Target, the toxin HicA: MPKLRPEKPTEVIRKLRQLGFEGPFGGGRHPVMRRPQTGKKISVPMHKGQDLPIGTLRAILRAVGISIEEWAKL

Starting binder, a nanobody (VHH): ELQLVESGGGLVQAGGSLTVSCAASGRTSGIFLMGWSRQAPGKERELVAVITSVGKTYYADTVKGRFTISRDNAKNTLYLQMNSLKPEDTAMYYCAAYRLGSYEADYWGQGTQVTVSG

Here is the predicted structure of the unmutated complex.
Amino acid sequence: MPKLRPEKPTEVIRKLRQLGFEGPFGGGRHPVMRRPQTGKKISVPMHKGQDLPIGTLRAILRAVGISIEEWAKL
Amino acid sequence: ELQLVESGGGLVQAGGSLTVSCAASGRTSGIFLMGWSRQAPGKERELVAVITSVGKTYYADTVKGRFTISRDNAKNTLYLQMNSLKPEDTAMYYCAAYRLGSYEADYWGQGTQVTVSG
């Protein structure tokens, strides 16, 4: 029974790429990943040396439409 | 192996409604995304709508507000409810399924024809 844990932004980007997202695009602390087939955009907060908190991850998973179980398999 | 079989296509007059269905059978584990694409004569296949394993949906701009994708997990069936149909919606409608981590559809049905007349 997987649980969400804080993850590094680089790991989140890797998983989003597995789901067909490209990026990150744009500068600053909130670059965007985009899925070309649907035009779906996901903002990934990128704070140097810091994991994304669980709340941020939950929002990303909801925006993608992926379950925690599926996310854990990536 | 996952098999996809569409049904429910037919002839309908402009302004009418039609629902097409896609029955999925076989191995459904690992499928993240299912959807509908369509191909009109002489045109490329285009994405119409997708739905994720948890029910998040996306629609092409050309069908937003008129089409609704839905899924019945108990029946392993995908639906596309098409309202306010236009002659431009005339196409072969294909069901597609994507495995987790796939960029392109891994499985396609054979299609069901929808024809919209004036």

Residues are numbered sequentially along each chain, not by an antibody scheme. In the starting complex, the binder's CDR2 gathers around the target loop at G65. Binder T52 hydrogen-bonds to that glycine's backbone, with V54, K56 and F32 of CDR1 alongside, while binder S53 hydrogen-bonds to target E70 and binder Y58 to the backbone of target T38. In CDR3, L100 rests against target E70 and L74, and Y103 against target G20 and Q37.

All structures and changes in binding described here come from calculation, and none has been measured. Each variant is built on the best design so far, the current lead, and compared with it.

## Variant 1: Y58Q + Y103G + A105L

Y58Q + Y103G + A105L is predicted to stabilize the complex. In CDR2, Q58 keeps the hydrogen bond to the target T38 backbone but gives up the tyrosine's packing. In CDR3, G103 loses the contacts with target G20 and Q37, and position 105 has no steady contact before or after.

Elsewhere, binder Y98 gains packing against target Q18 and a hydrogen bond to its backbone, and binder V50 meets target T38. Binder V54 and L100 lose touch with target I66 and L74, respectively. Removing bulky rings may let the loops settle differently, but no single mutation can take the credit. All three are carried forward.

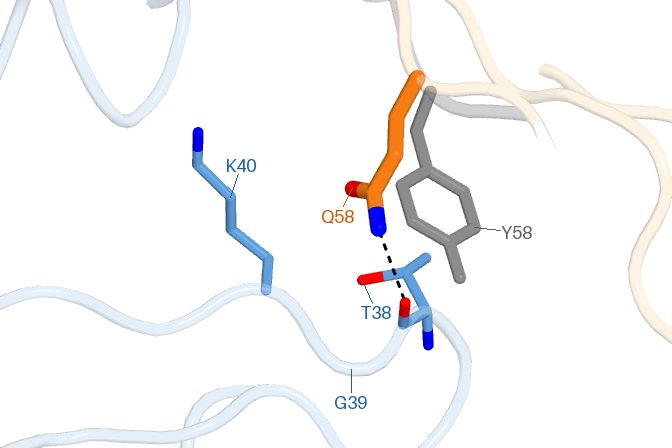
Y58Q beside target T38, G39 and K40, with the old side chain in gray, the new one in orange and target residues in blue. Only one of the repeated predictions is pictured each time, with dashes for its possible hydrogen bonds; a bond that most other predictions lack is treated as absent in the text.

## Variant 2: Y98F

With Y98F, predicted affinity increases greatly. This CDR3 tyrosine lies against target Q18 and L19 and hydrogen-bonds to the Q18 backbone. Phenylalanine loses that bond and sits against target L19 and G20, while the backbone of binder L105 gains a hydrogen bond to target Q37. A hydroxyl must shed water to enter an interface, and here the ring may fit better without one. This variant becomes the current lead.

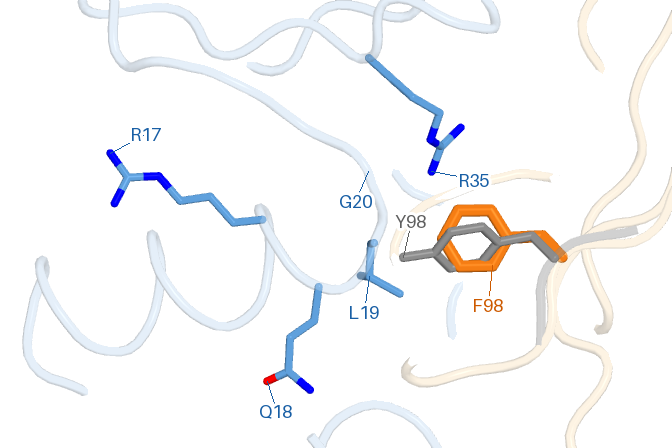
Y98F near target Q18, L19, G20 and R35.

## Variant 3: T52L

T52L is strongly disfavored by the calculation. In the lead, this CDR2 threonine touches target G65 and hydrogen-bonds to its backbone; with leucine, the binder cannot be placed reliably. Leucine is larger and has no hydroxyl, so it probably suits this close approach to the target's main chain poorly. T52 stays.

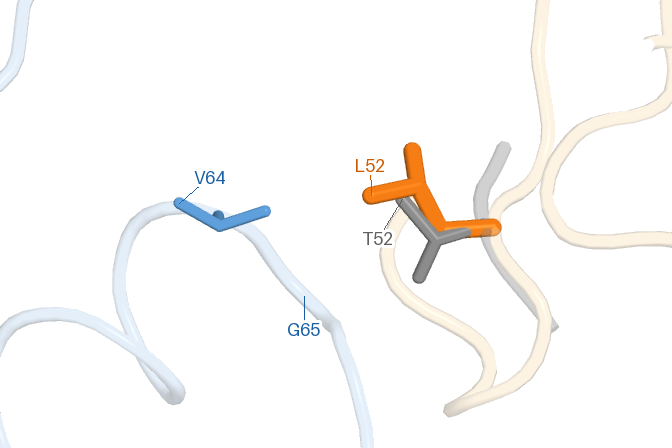
T52L next to target V64 and G65.

## Variant 4: V54I + F98E

V54I + F98E is predicted to boost binding. In CDR2, the extra carbon of I54 adds target I66 to the existing contacts with G65 and S67. In CDR3, E98 trades the ring's packing against target L19 and G20 for a salt bridge with target R35. The backbone of binder G103 also gains hydrogen bonds to R35 and to the target Q18 backbone, while binder K56 loses contact with target A63.

Fuller packing and charge pairing are both plausible contributors, though their effects cannot be separated. Both mutations join the current lead.

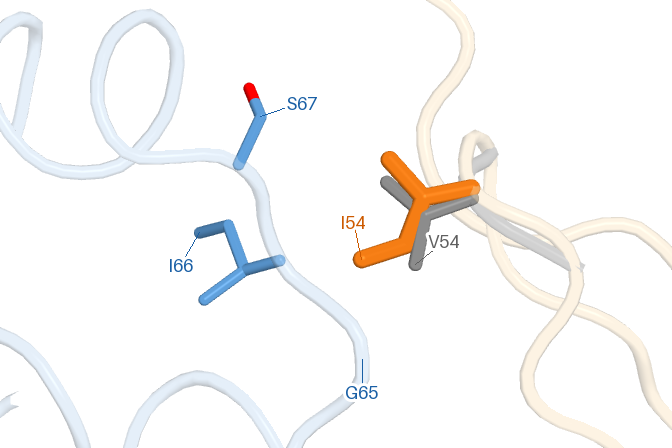
V54I alongside target G65, I66 and S67.

## Variant 5: L33V + K56Y

Predicted affinity decreases with L33V + K56Y. Position 33 in CDR1 only grazes target R35 with either side chain. In CDR2, Y56 keeps the contact with target G65, adds target R62 and removes a positive charge near target K40. That looks helpful locally, but binder V50 loses target T38 and binder Q58 loses target K40, which may outweigh the gain. Neither mutation is kept.

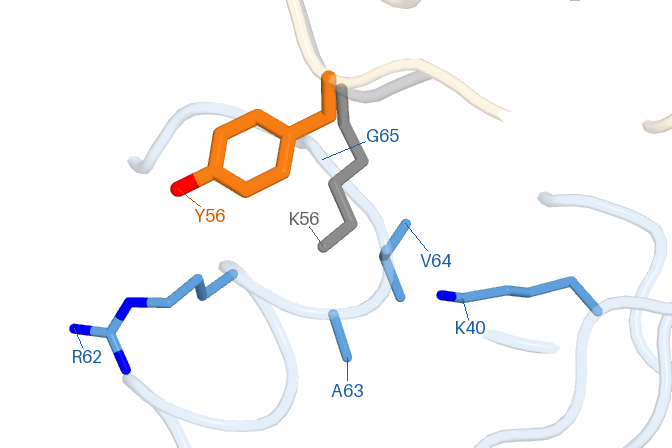
K56Y among target K40, R62 and G65.

## Variant 6: K56Y

K56Y alone is predicted to diminish binding, so the tyrosine carries a cost without L33V. The ring again meets target R62 and G65, and both V50 and Q58 of the binder lose their packing against target T38. Accommodating it may shift the neighboring part of CDR2. The lead retains K56.

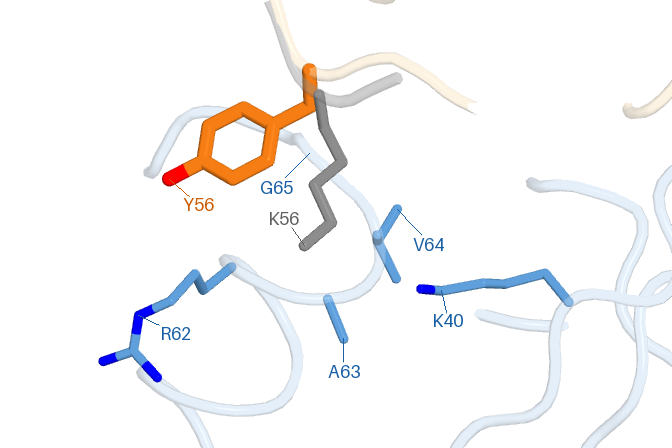
K56Y with target K40 and the stretch from R62 to G65.

## Variant 7: L100N

L100N is predicted to destabilize the complex severely. In the current lead, this CDR3 leucine nestles against E70, K73 and L74 at the target's C-terminal end. The variant yields no trustworthy binding geometry. Even charged residues offer nonpolar carbon surface, and a small polar amide probably covers it poorly. The mutation is dropped.

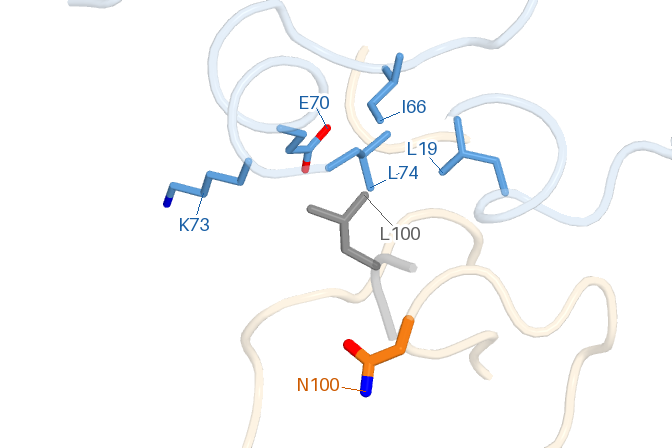
L100N near target E70, K73 and L74.

## Variant 8: L100Y

The calculation heavily disfavors L100Y. Leucine's contacts with target E70, K73 and L74 give way to an uncertain placement, so no new contacts can be assigned. Together with the asparagine result, this suggests that the site prefers a medium-sized aliphatic group to either a polar amide or a large ring. L100 remains.

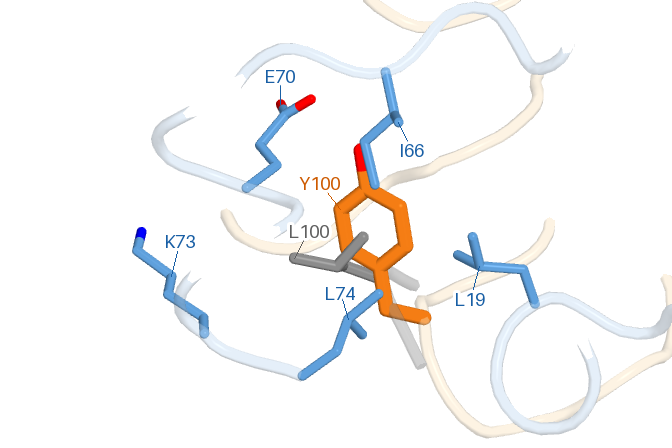
L100Y with target L19, I66, E70, K73 and L74.

## Variant 9: I31K + T52N

For I31K + T52N, predicted affinity falls sharply. In the lead, I31 of CDR1 only brushes target E70, whereas binder T52 bonds to the target G65 backbone. The variant has no dependable docked arrangement. Asparagine can form hydrogen bonds but may lack threonine's geometry, and the lysine could also contribute. The lead is unchanged.

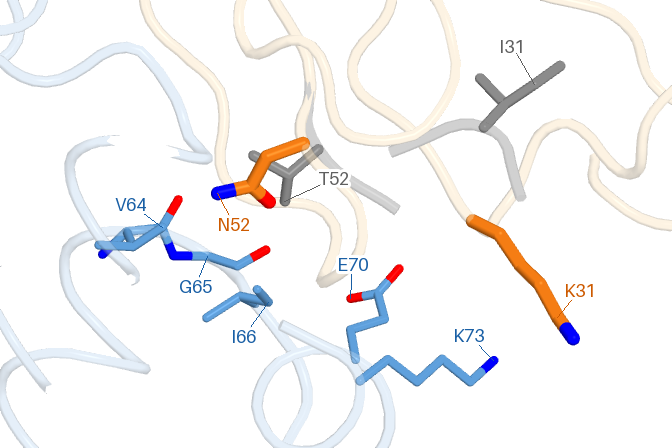
T52N and I31K laid onto the lead's pose, near target G65, I66 and E70.

## Variant 10: I54D + E104R

I54D + E104R is predicted to diminish binding greatly. Binder I54 normally covers target G65, I66 and S67, while E104 in CDR3 lies at the fringe of target R35 and Q37. The variant's position on the target is unresolved. Aspartate may bury a charge where a hydrocarbon fits, and arginine may repel R35. Both are set aside.

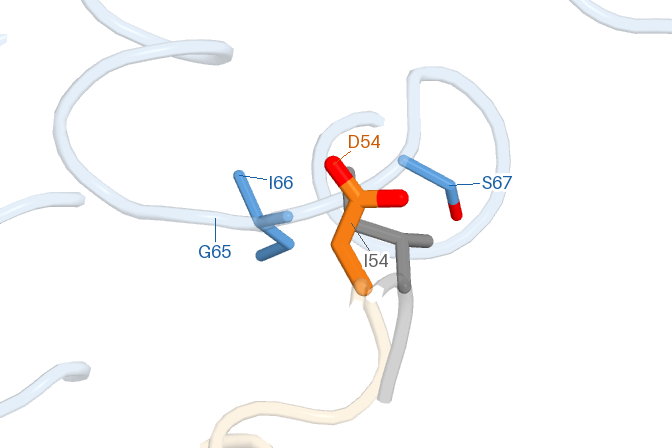
I54D beside target G65, I66 and S67.

## Variant 11: K56F

K56F is predicted to destabilize the complex. Like tyrosine, phenylalanine keeps lysine's contact with target G65 and adds target R62, while binder Q58 loses packing against target T38. The shared outcome points to the ring rather than the hydroxyl. K56 stays: removing an apparent charge repulsion need not help if the replacement disturbs its neighbors.

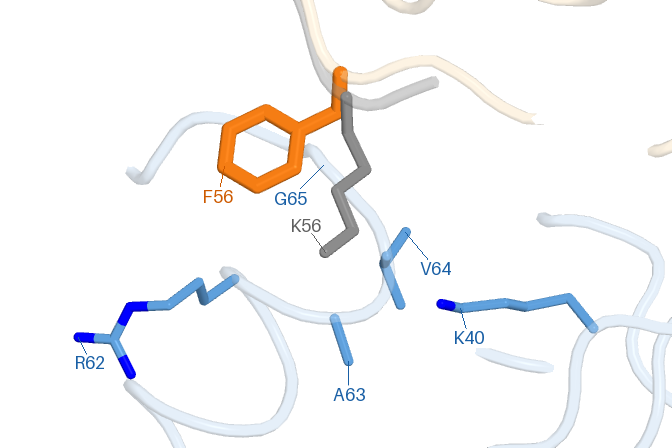
K56F near target K40, R62 and G65.

## Variant 12: F32M + V50S + T52R

F32M + V50S + T52R brings a large decrease in predicted affinity. All three positions make contacts in the lead: F32 with target L19, G65 and I66, V50 with target T38, and T52 with target G65. No reliable complex emerges afterward. A long arginine at 52 is a reasonable suspect given T52L, but lost nonpolar packing at the other two could matter as well. None is retained.

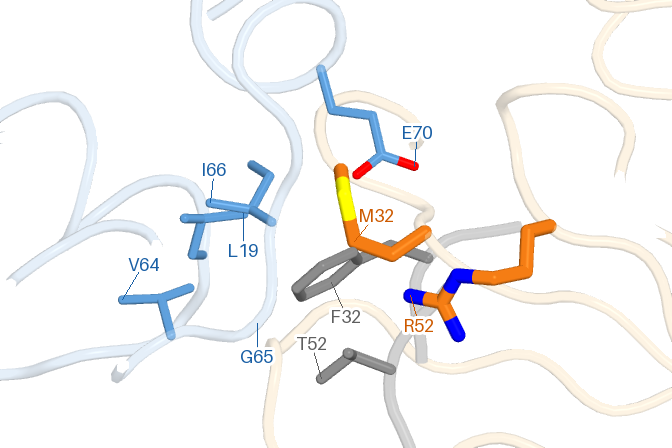
F32M and T52R around target L19, G65 and I66.

## Variant 13: G103N + E104D

G103N + E104D is strongly disfavored by the calculation. The backbone hydrogen bonds from binder G103 to target Q18 and R35 disappear, and N103 only skims target R17, Q18 and G20. Binder position 104 remains peripheral, and binder Q58 loses target K40. Glycine may permit a CDR3 shape that asparagine hinders, although E104D cannot be excluded as a cause. The current lead stands.

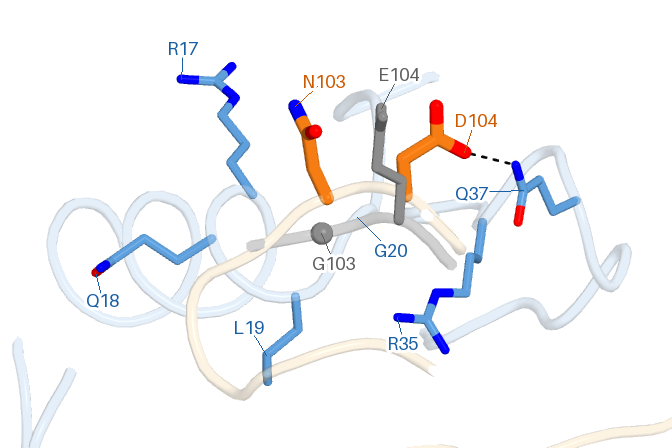
G103N and E104D near target Q18, G20, R35 and Q37.

## Variant 14: Q58D + G103P

Q58D + G103P is predicted to destabilize the complex greatly. Binder Q58 bonds to the target T38 backbone and touches T38 and K40; the shorter D58 holds no steady contact, despite having the opposite charge to K40. Binder P103 replaces glycine's hydrogen bonds with glancing contacts along target R17 to G20 and at Q37. Proline has no backbone NH and restricts the loop, so either mutation could explain the loss. Neither is adopted.

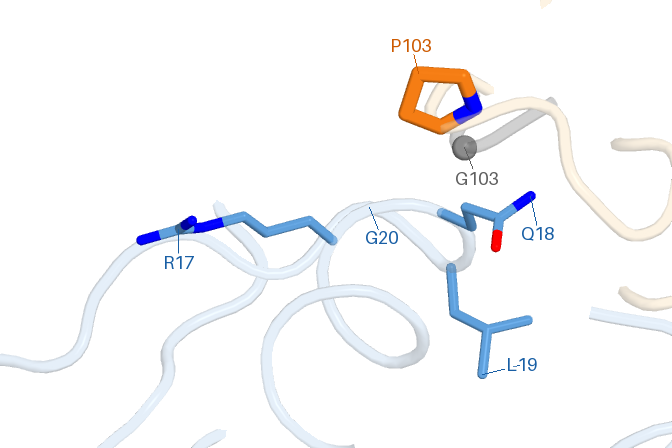
G103P alongside target R17, Q18, L19 and G20.

## Variant 15: L33Q + L100K

Predicted affinity drops steeply with L33Q + L100K. Binder L33 has only marginal contact with target R35, while binder L100 sits against target E70, K73 and L74. The variant cannot be positioned with confidence. Lysine might pair with E70, but it would also approach K73 and replace a nonpolar contact. That fits the other results at 100, though L33Q is not tested alone. Both leucines stay.

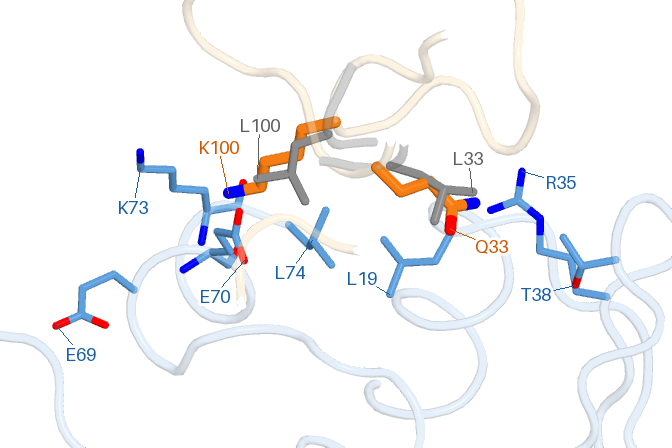
L100K and L33Q laid onto the lead's pose, with target R35, E70, K73 and L74.

## Variant 16: T52H + Q58L + S102N

The calculation strongly disfavors T52H + Q58L + S102N. It replaces the CDR2 residues that bond to the backbones of target G65 and T38, along with a CDR3 serine that scarcely reaches target Q18. Losing those bonds is a plausible cause, but the modelled complex is too uncertain to show it. The lead is kept.

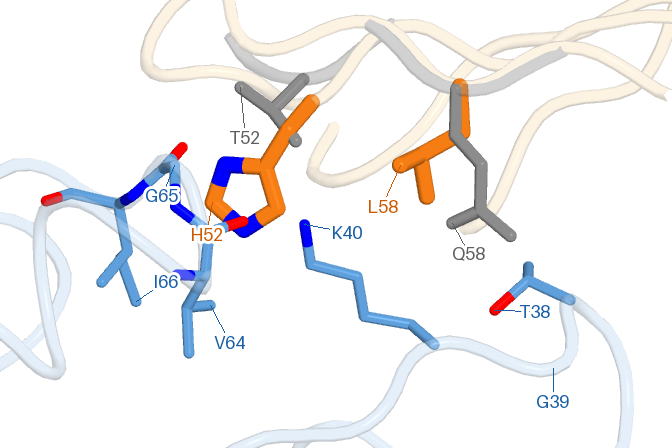
Q58L and T52H laid onto the lead's pose, beside target T38, K40 and G65.

## Variant 17: F32M + K56F + S102L

F32M + K56F + S102L is predicted to diminish binding severely. It removes the ring that meets target L19, G65 and I66, adds one beside target G65, and enlarges a side chain near target Q18. No clear binding mode results. K56F alone costs less, which suggests that F32M, S102L or the combination adds to the penalty. These mutations are not carried forward.

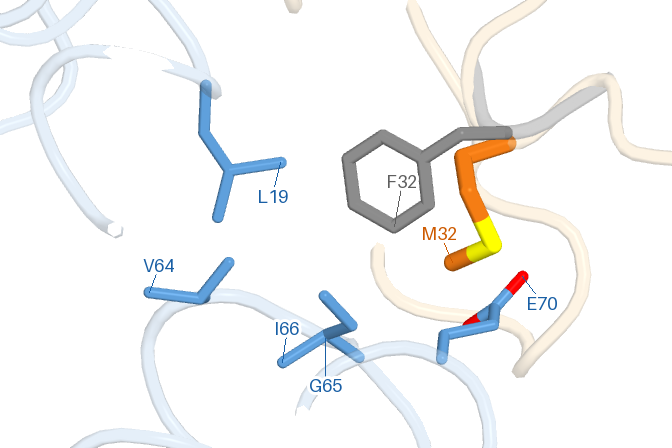
F32M laid onto the lead's pose, near target L19, G65 and I66.

## The resulting design

The best design overall is variant 4: ELQLVESGGGLVQAGGSLTVSCAASGRTSGIFLMGWSRQAPGKERELVAVITSIGKTQYADTVKGRFTISRDNAKNTLYLQMNSLKPEDTAMYYCAAERLGSGELDYWGQGTQVTVSG

It differs from the start by V54I + Y58Q + Y98E + Y103G + A105L. Its predicted binding is far stronger, and its interface is modelled with confidence.

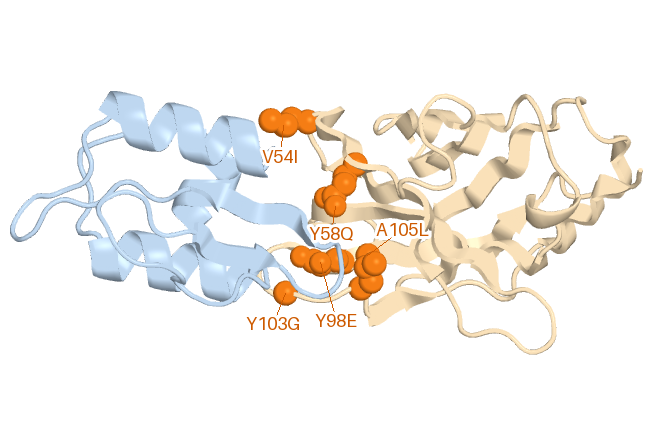
The final complex, with the target in pale blue, the binder in pale orange and side chains that differ from the start as orange spheres.

Around the target's G65 loop, the predictions favor a small hydrogen-bonding threonine at binder position 52, flanked by nonpolar F32 and I54. The target's C-terminal end suits leucine at binder position 100, with binder S53 bonding to target E70. At target T38, binder Q58 supplies a hydrogen bond, while V50 and framework L47 provide packing.

In CDR3, the favored combination is an acidic residue at 98 facing target R35, glycine at 103 with its backbone bonded to target Q18 and R35, and L105 against target Q37. Where position 98 is aromatic, phenylalanine is much preferred to tyrosine.

Single mutations argue against leucine at binder position 52, aromatic rings at 56, and asparagine or tyrosine at 100. Combined mutations suggest, less directly, avoiding other large residues at 52, aspartate at 54 or 58, and replacement of G103. Overall, the predictions favor snug nonpolar contacts and hydrogen bonds to exposed target backbone, with little room for added bulk where the chains approach closely.